A helical protein surface that mixes exposed hydrophobic side chains with acidic and basic ones poses a double problem: a binder must cover the nonpolar parts while accommodating the charges beside them. The target here, a DUF86 domain-containing protein from Thermoproteaceae, presents such a surface to a nanobody. All structures and binding effects described below are computed, not measured.

Target sequence: MGKIESLISLVKRNVETLDGLVKRHGARGIVEDYVLLNAALHLMQVAIQALIDAASRLAAEAGAEPPAKYSDIPRALAQLGVLEADEAALLRRTIGFRNVVVHGYGALDLGLVTEILDRGLYWDLLKLASRIYAGAVKRGIDP

Starting nanobody: QVQLVESGGGLVQPGRSLRLSCAASGYNLSLLDVAWYRQAPGKQRELVASILANGKTNYADSVKGRFTISRDNGKNTVYLQMNSLKPEDTAVYYCNVEYDEYWGQGTQVTVSS

Predicted complex (target, then binder):
Amino acid sequence: MGKIESLISLVKRNVETLDGLVKRHGARGIVEDYVLLNAALHLMQVAIQALIDAASRLAAEAGAEPPAKYSDIPRALAQLGVLEADEAALLRRTIGFRNVVVHGYGALDLGLVTEILDRGLYWDLLKLASRIYAGAVKRGIDP
Amino acid sequence: QVQLVESGGGLVQPGRSLRLSCAASGYNLSLLDVAWYRQAPGKQRELVASILANGKTNYADSVKGRFTISRDNGKNTVYLQMNSLKPEDTAVYYCNVEYDEYWGQGTQVTVSS
């Protein structure tokens, strides 16, 4: 199993686990329970980090200039044809959300978290992951 | 090179069933959005059914209620169960990862008396 495949599998596992919590507790139930909220945030953080790591590895292996920062990755993947413009924009927003959770926890918008959980927006992570994995497979990249 | 291999086609009478298989070697289908397409002689290739990595399915109106797409991750295989087959279902059926330009040979399904 290659490194990109392992990372994308981790995205899938965390997103599916999160969906299970949402189905059992509802978005508001999660946000209003400190333990469930932290579990949900951690599942998203792990999924987002795995997604970013897979994206970065694909960009580097496909011959793009190694990204100097996470915000460069979506453009690199769009230039490679792995992501369409709207998907690259989604990945950029996803990186921004991850940075708030990791680096600025006190700025966390619980309304936004509620919306992500309630509307199932976390499934977008798996969509992006599938596009990255398809890009790697098509190019024969996953040492 | 990784490729998808379609199988399970054949000649059947109207009203009968077939199950098509889409198998992959070299990559994990459970992480991909996979779709079945078909192409009848003289027509453009059309989407029949899709199954996303998240398990969500979608069907063309012409096959809803008759066809079921599913995934067996243990066998790295996607299936198309085709029930109540009609002569208009006659086509070469292809499976593909969405956004991939490569197409295999497909599997012929012929529904005729």

Residues are numbered sequentially along each chain, not by an antibody scheme. Each candidate is built on, and compared with, the best design so far, called the template. Swaps are always in the binder.

## Candidate 1

Two changes are made in CDR1, Y27->W and L31->I, and the predicted outcome is a steep decline in binding. In the template, Y27 rests against target Y133 and V137, while L31 contacts target I8, K12 and Y133 and forms a backbone hydrogen bond to S130. The candidate cannot be placed reliably on the target, and neither swap can be blamed individually.

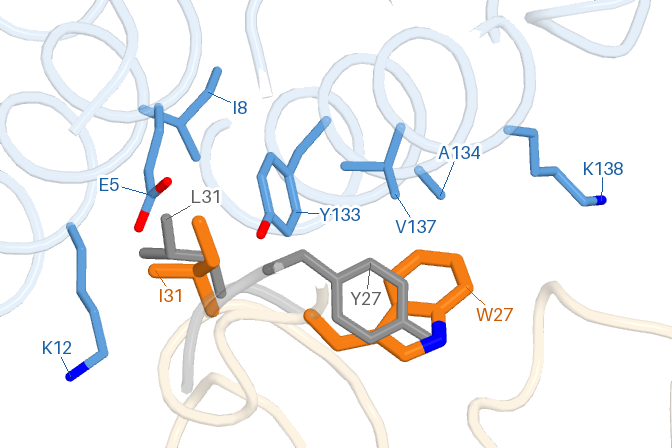
L31->I and Y27->W near target I8, K12, Y133 and V137, with old side chains gray, new ones orange and target residues blue. Here and below, any dashes link polar atoms that lie close in one sampled model; the text follows the consensus of the predictions, so the two can differ.

## Candidate 2

The binder bearing A53->G in CDR2 is predicted to engage the target less tightly than the template does. The alanine methyl packs against target L126, which glycine only grazes, so the loss probably reflects reduced nonpolar contact.

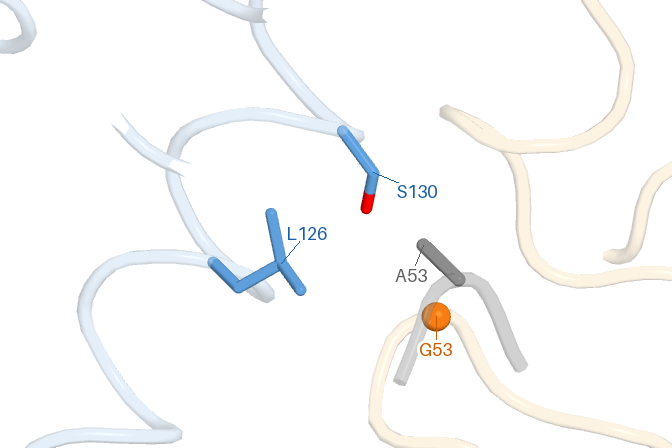
A53->G beside target L126 and S130.

## Candidate 3

For S30->N, L32->F, N54->H and Y99->I together, the prediction is a large loss of affinity. The original residues span all three CDRs: S30 hydrogen-bonds to target K12 through backbone, L32 contacts target Y133 and A134, N54 meets target W123, and Y99 meets target R131. No dependable binding mode emerges to show which change is harmful.

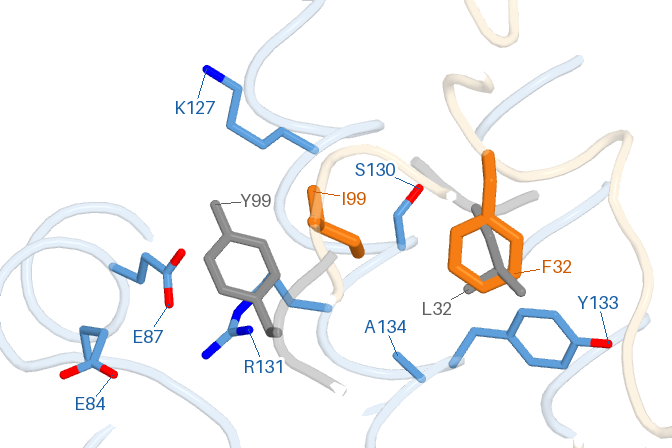
L32->F and Y99->I with target R131, Y133 and A134.

## Candidate 4

Combining Y27->G and L31->N yields a binder expected to grip the target far less firmly. Its placement is uncertain, but stripping away a ring and making a leucine polar plausibly uncovers the hydrophobic patch around target I8, Y133 and V137.

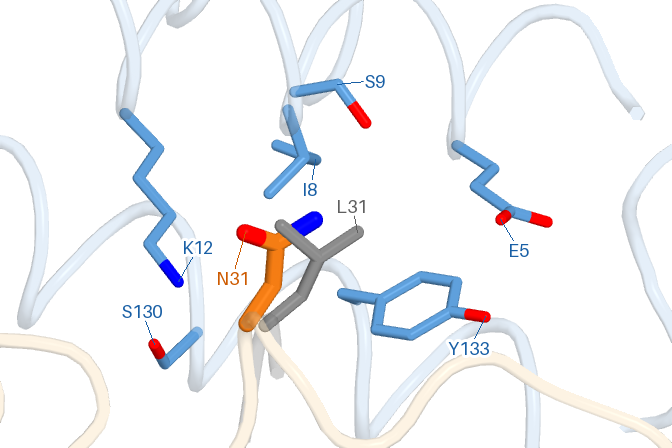
L31->N, laid onto the earlier design's pose, near target I8, K12 and Y133.

## Candidate 5

If L31->G and N54->T are applied, predicted binding falls sharply. Again no credible complex forms. Glycine cannot fill the leucine's space among target I8, K12 and Y133, although the change beside target W123 may also contribute.

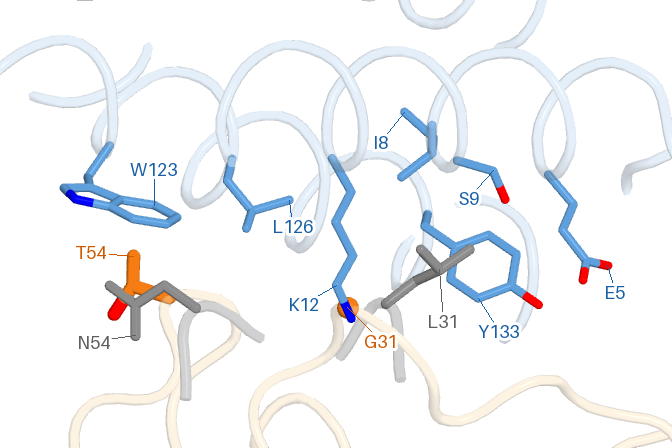
L31->G and N54->T, laid onto the earlier design's pose, near target I8, K12, W123 and Y133.

## Candidate 6

A single change, L31->Y, leaves predicted binding about the same. Tyrosine keeps the leucine's contacts and extends to target E5 and S9. However, binder N28 stops packing against target Y133 and binder S30 loses its bond to target K12, which may cancel the benefit. The starting design remains the template.

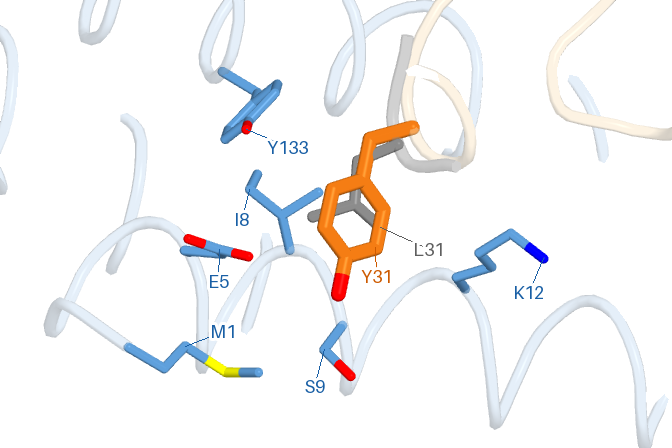
L31->Y among target E5, I8, S9, K12 and Y133.

## Candidate 7

With Y99->P in CDR3, the binder is predicted to engage the target more tightly. Proline packs against target R131, as tyrosine did, and binder D33 gains a salt bridge to that arginine. The smaller, more rigid residue may give the charges room to meet. This candidate becomes the template.

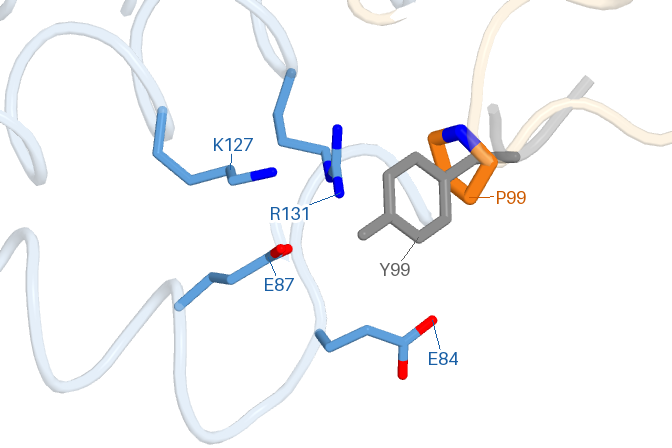
Y99->P near target K127 and R131.

## Candidate 8

For L32->I, the computed result is a loss of affinity. Isoleucine retains target A134 but loses Y133. Binder D33 and P99 also let go of target R131, and binder N28 no longer packs against target E5. Branching nearer the backbone apparently fits less well, despite similar hydrophobicity.

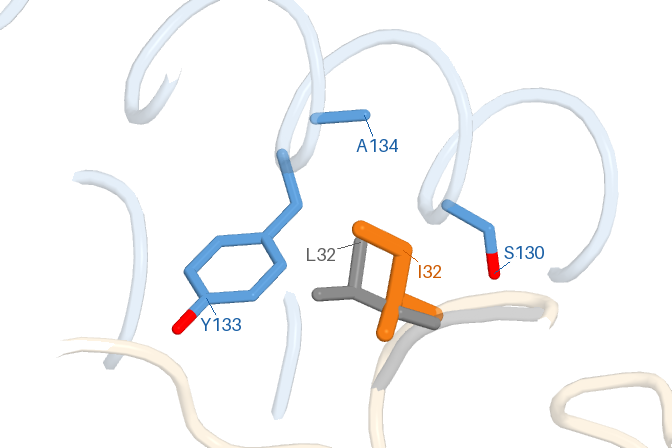
L32->I beside target S130, Y133 and A134.

## Candidate 9

Pairing S30->E with G55->R in CDR2 gives a weaker modelled grip. E30 lies against target K12 without a salt bridge, and the backbone bond disappears. R55, replacing a glycine with no stable contact, pairs with target E16 but also approaches the positive K12. That repulsion, and binder N28's separation from target E5, may outweigh the new pairing.

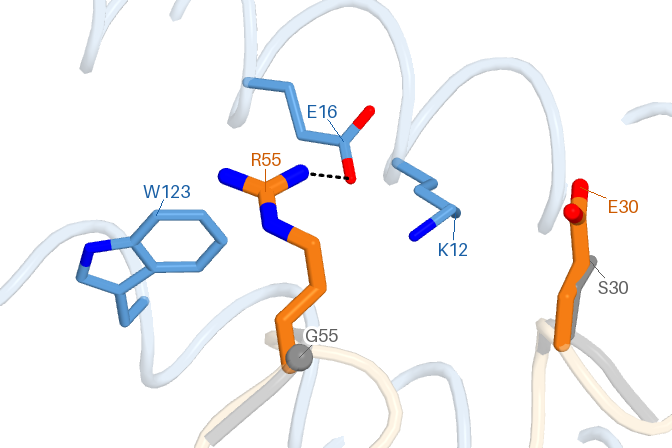
S30->E and G55->R near target K12, E16 and W123.

## Candidate 10

If S30->E is combined with L52->W in CDR2, predicted binding goes down. Here E30 keeps the backbone bond and forms a salt bridge with target K12, while tryptophan, like leucine, merely brushes target K127. Binder R71 now sits near K12, and binder N28 loses its packing against target E5. These indirect changes may explain the decline.

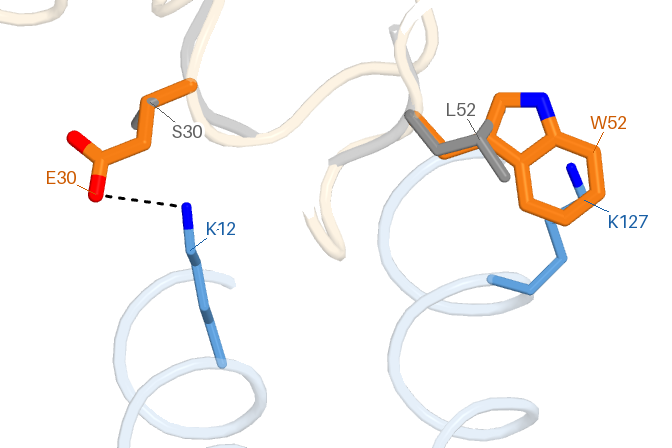
S30->E and L52->W near target K12 and K127.

## Candidate 11

The swaps S30->E, D33->E, A53->G and K56->N are made together, and the predicted outcome is an improvement. E30 forms a salt bridge with target K12, and E33 preserves the aspartate's bridges to target K127 and R131. G53 gives up close packing on target L126. N56 contacts target W123, where lysine had no steady partner.

The surroundings shift as well. Binder L52 joins W123 as N54 leaves it, L31 reaches target E5 and S9 but loses its bond to S130, and N28 stops packing on E5. No single swap can take the credit, and A53->G was unfavorable alone. All four enter the template.

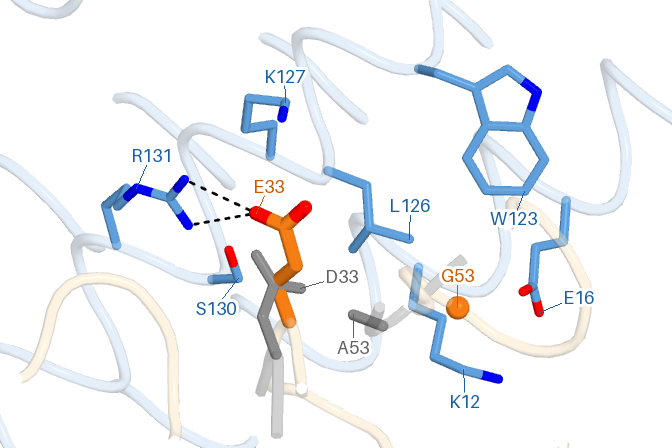
D33->E and A53->G near target L126, K127 and R131.

## Candidate 12

The binder bearing P99->N is expected to engage the target much less tightly. Asparagine scarcely reaches target R131. Farther away, binder E30 loses its salt bridge to target K12, and binder L52 leaves target W123 and L126, although N54 regains W123. The penalty seems to reflect a wider shift of the interface in this template.

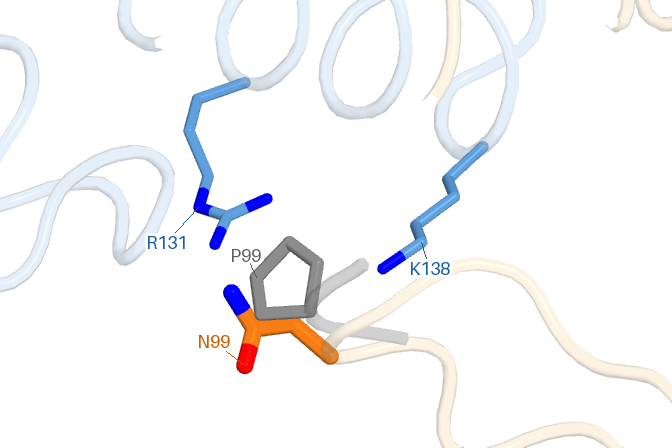
P99->N near target R131 and K138.

## Candidate 13

For N28->F in CDR1, a large loss of affinity is predicted. N28 packs against target Y133 and shares a backbone hydrogen bond with it. The candidate has no trustworthy pose, so it is only an inference that a rigid ring fits poorly here.

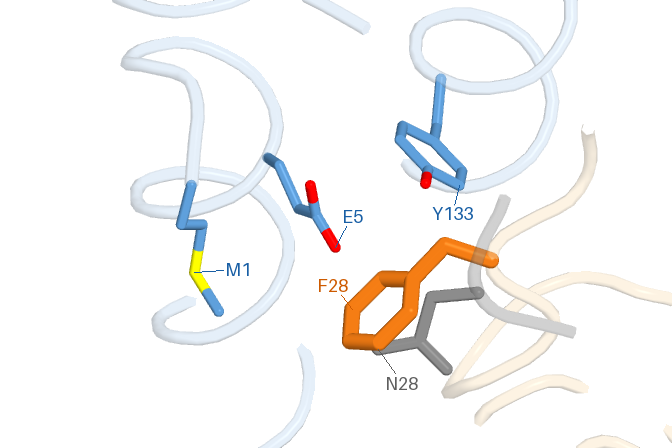
N28->F, laid onto the earlier design's pose, near target M1, E5 and Y133.

## Candidate 14

Introducing E30->Q and G55->R yields a binder predicted to grip more firmly. Glutamine stays against target K12, exchanging the salt bridge for a hydrogen bond. Where glycine had no lasting contact, R55 hydrogen-bonds to the backbone of target E16 and forms a salt bridge with D19. Unlike in candidate 9, it avoids K12, which suggests that its value depends on the surrounding residues. Both swaps enter the template, with their contributions unresolved.

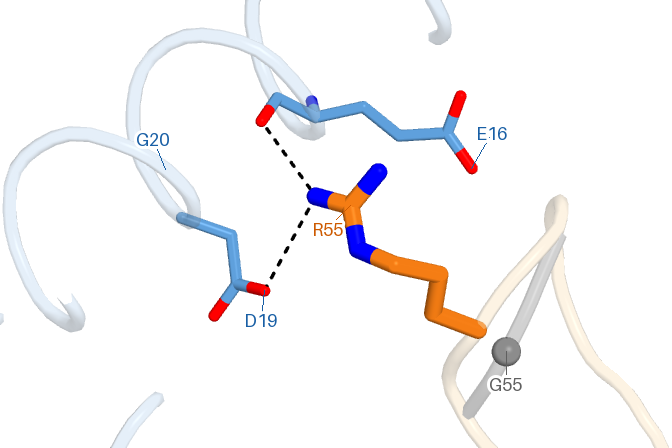
G55->R beside target E16, D19 and G20.

## Candidate 15

If N28->K and P99->N are applied, predicted binding stays roughly flat. Lysine keeps the backbone bond to target Y133 but no longer packs on it, and touches target E5 without the former hydrogen bond. N99 only skims target E87 and R131. Binder E33 loses its bridge to R131, and binder L31 leaves E5. New contacts, from binder V2 to target K138 and through backbone between E33 and target S130, may compensate.

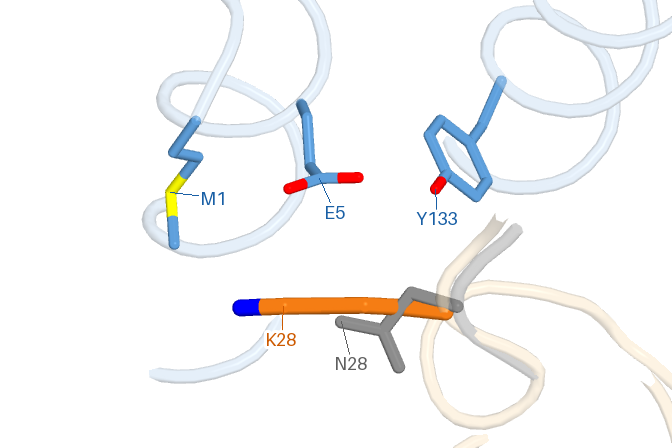
N28->K near target M1, E5 and Y133.

## Candidate 16

P99->N is made alone on the current template, and the modelled outcome is essentially no change. Asparagine now packs against target R131. Binder E33 again trades its R131 bridge for a backbone bond to target S130, while binder E98 pairs with target K127 and binder V2 reaches target K138. The contrast with candidate 12 suggests that this background absorbs the swap better. The template keeps proline.

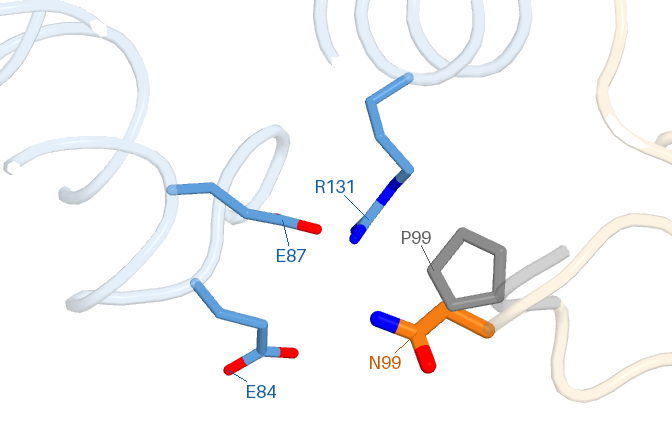
P99->N near target E84, E87 and R131.

## Candidate 17

The binder bearing E33->P and N56->L is predicted to bind far less tightly, and no convincing complex is obtained. Proline removes the carboxylate that pairs with target K127 and R131 and may distort CDR1. The effect of replacing N56 beside target W123 cannot be separated from this.

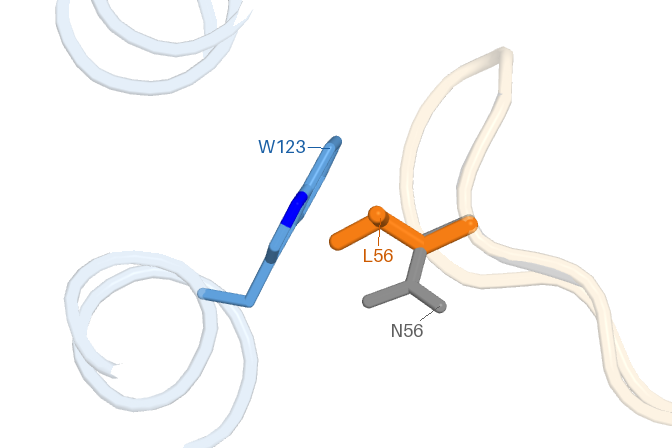
N56->L, laid onto the earlier design's pose, beside target W123.

## The final design

Candidate 14 is the best overall, with a confidently modelled interface and far better predicted binding than the start. It carries S30->Q, D33->E, A53->G, G55->R, K56->N and Y99->P.

Final sequence: QVQLVESGGGLVQPGRSLRLSCAASGYNLQLLEVAWYRQAPGKQRELVASILGNRNTNYADSVKGRFTISRDNGKNTVYLQMNSLKPEDTAVYYCNVEPDEYWGQGTQVTVSS

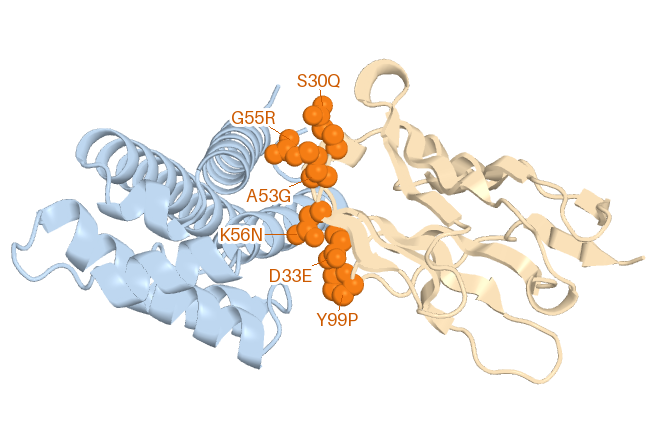
The final complex, with the target pale blue, the binder pale orange and side chains that differ from the start as orange spheres.

## What the target asks of a binder

The predictions favor a hydrophobic CDR1 core. Binder Y27 covers target V137, L31 (or tyrosine) lies among target I8, K12 and Y133, and L32 contacts target Y133 and A134. Beside them, N28 hydrogen-bonds to target E5 and Y133.

Around this core, they favor matched polar groups: glutamine at binder position 30 for target K12, an acid at 33 for target K127 and R131, and arginine at 55 when it can reach target D19. Binder N54 contacts target K12 and E16, L52 covers target L126 and K127, and N56 meets target W123. Compact proline at 99 suits target R131, with asparagine tolerated only in some backgrounds.

The predictions disfavor phenylalanine at binder position 28 and isoleucine at 32. On evidence from combined swaps only, they also argue against small or beta-branched residues at 31, proline at 33, and positive charge close to target K12.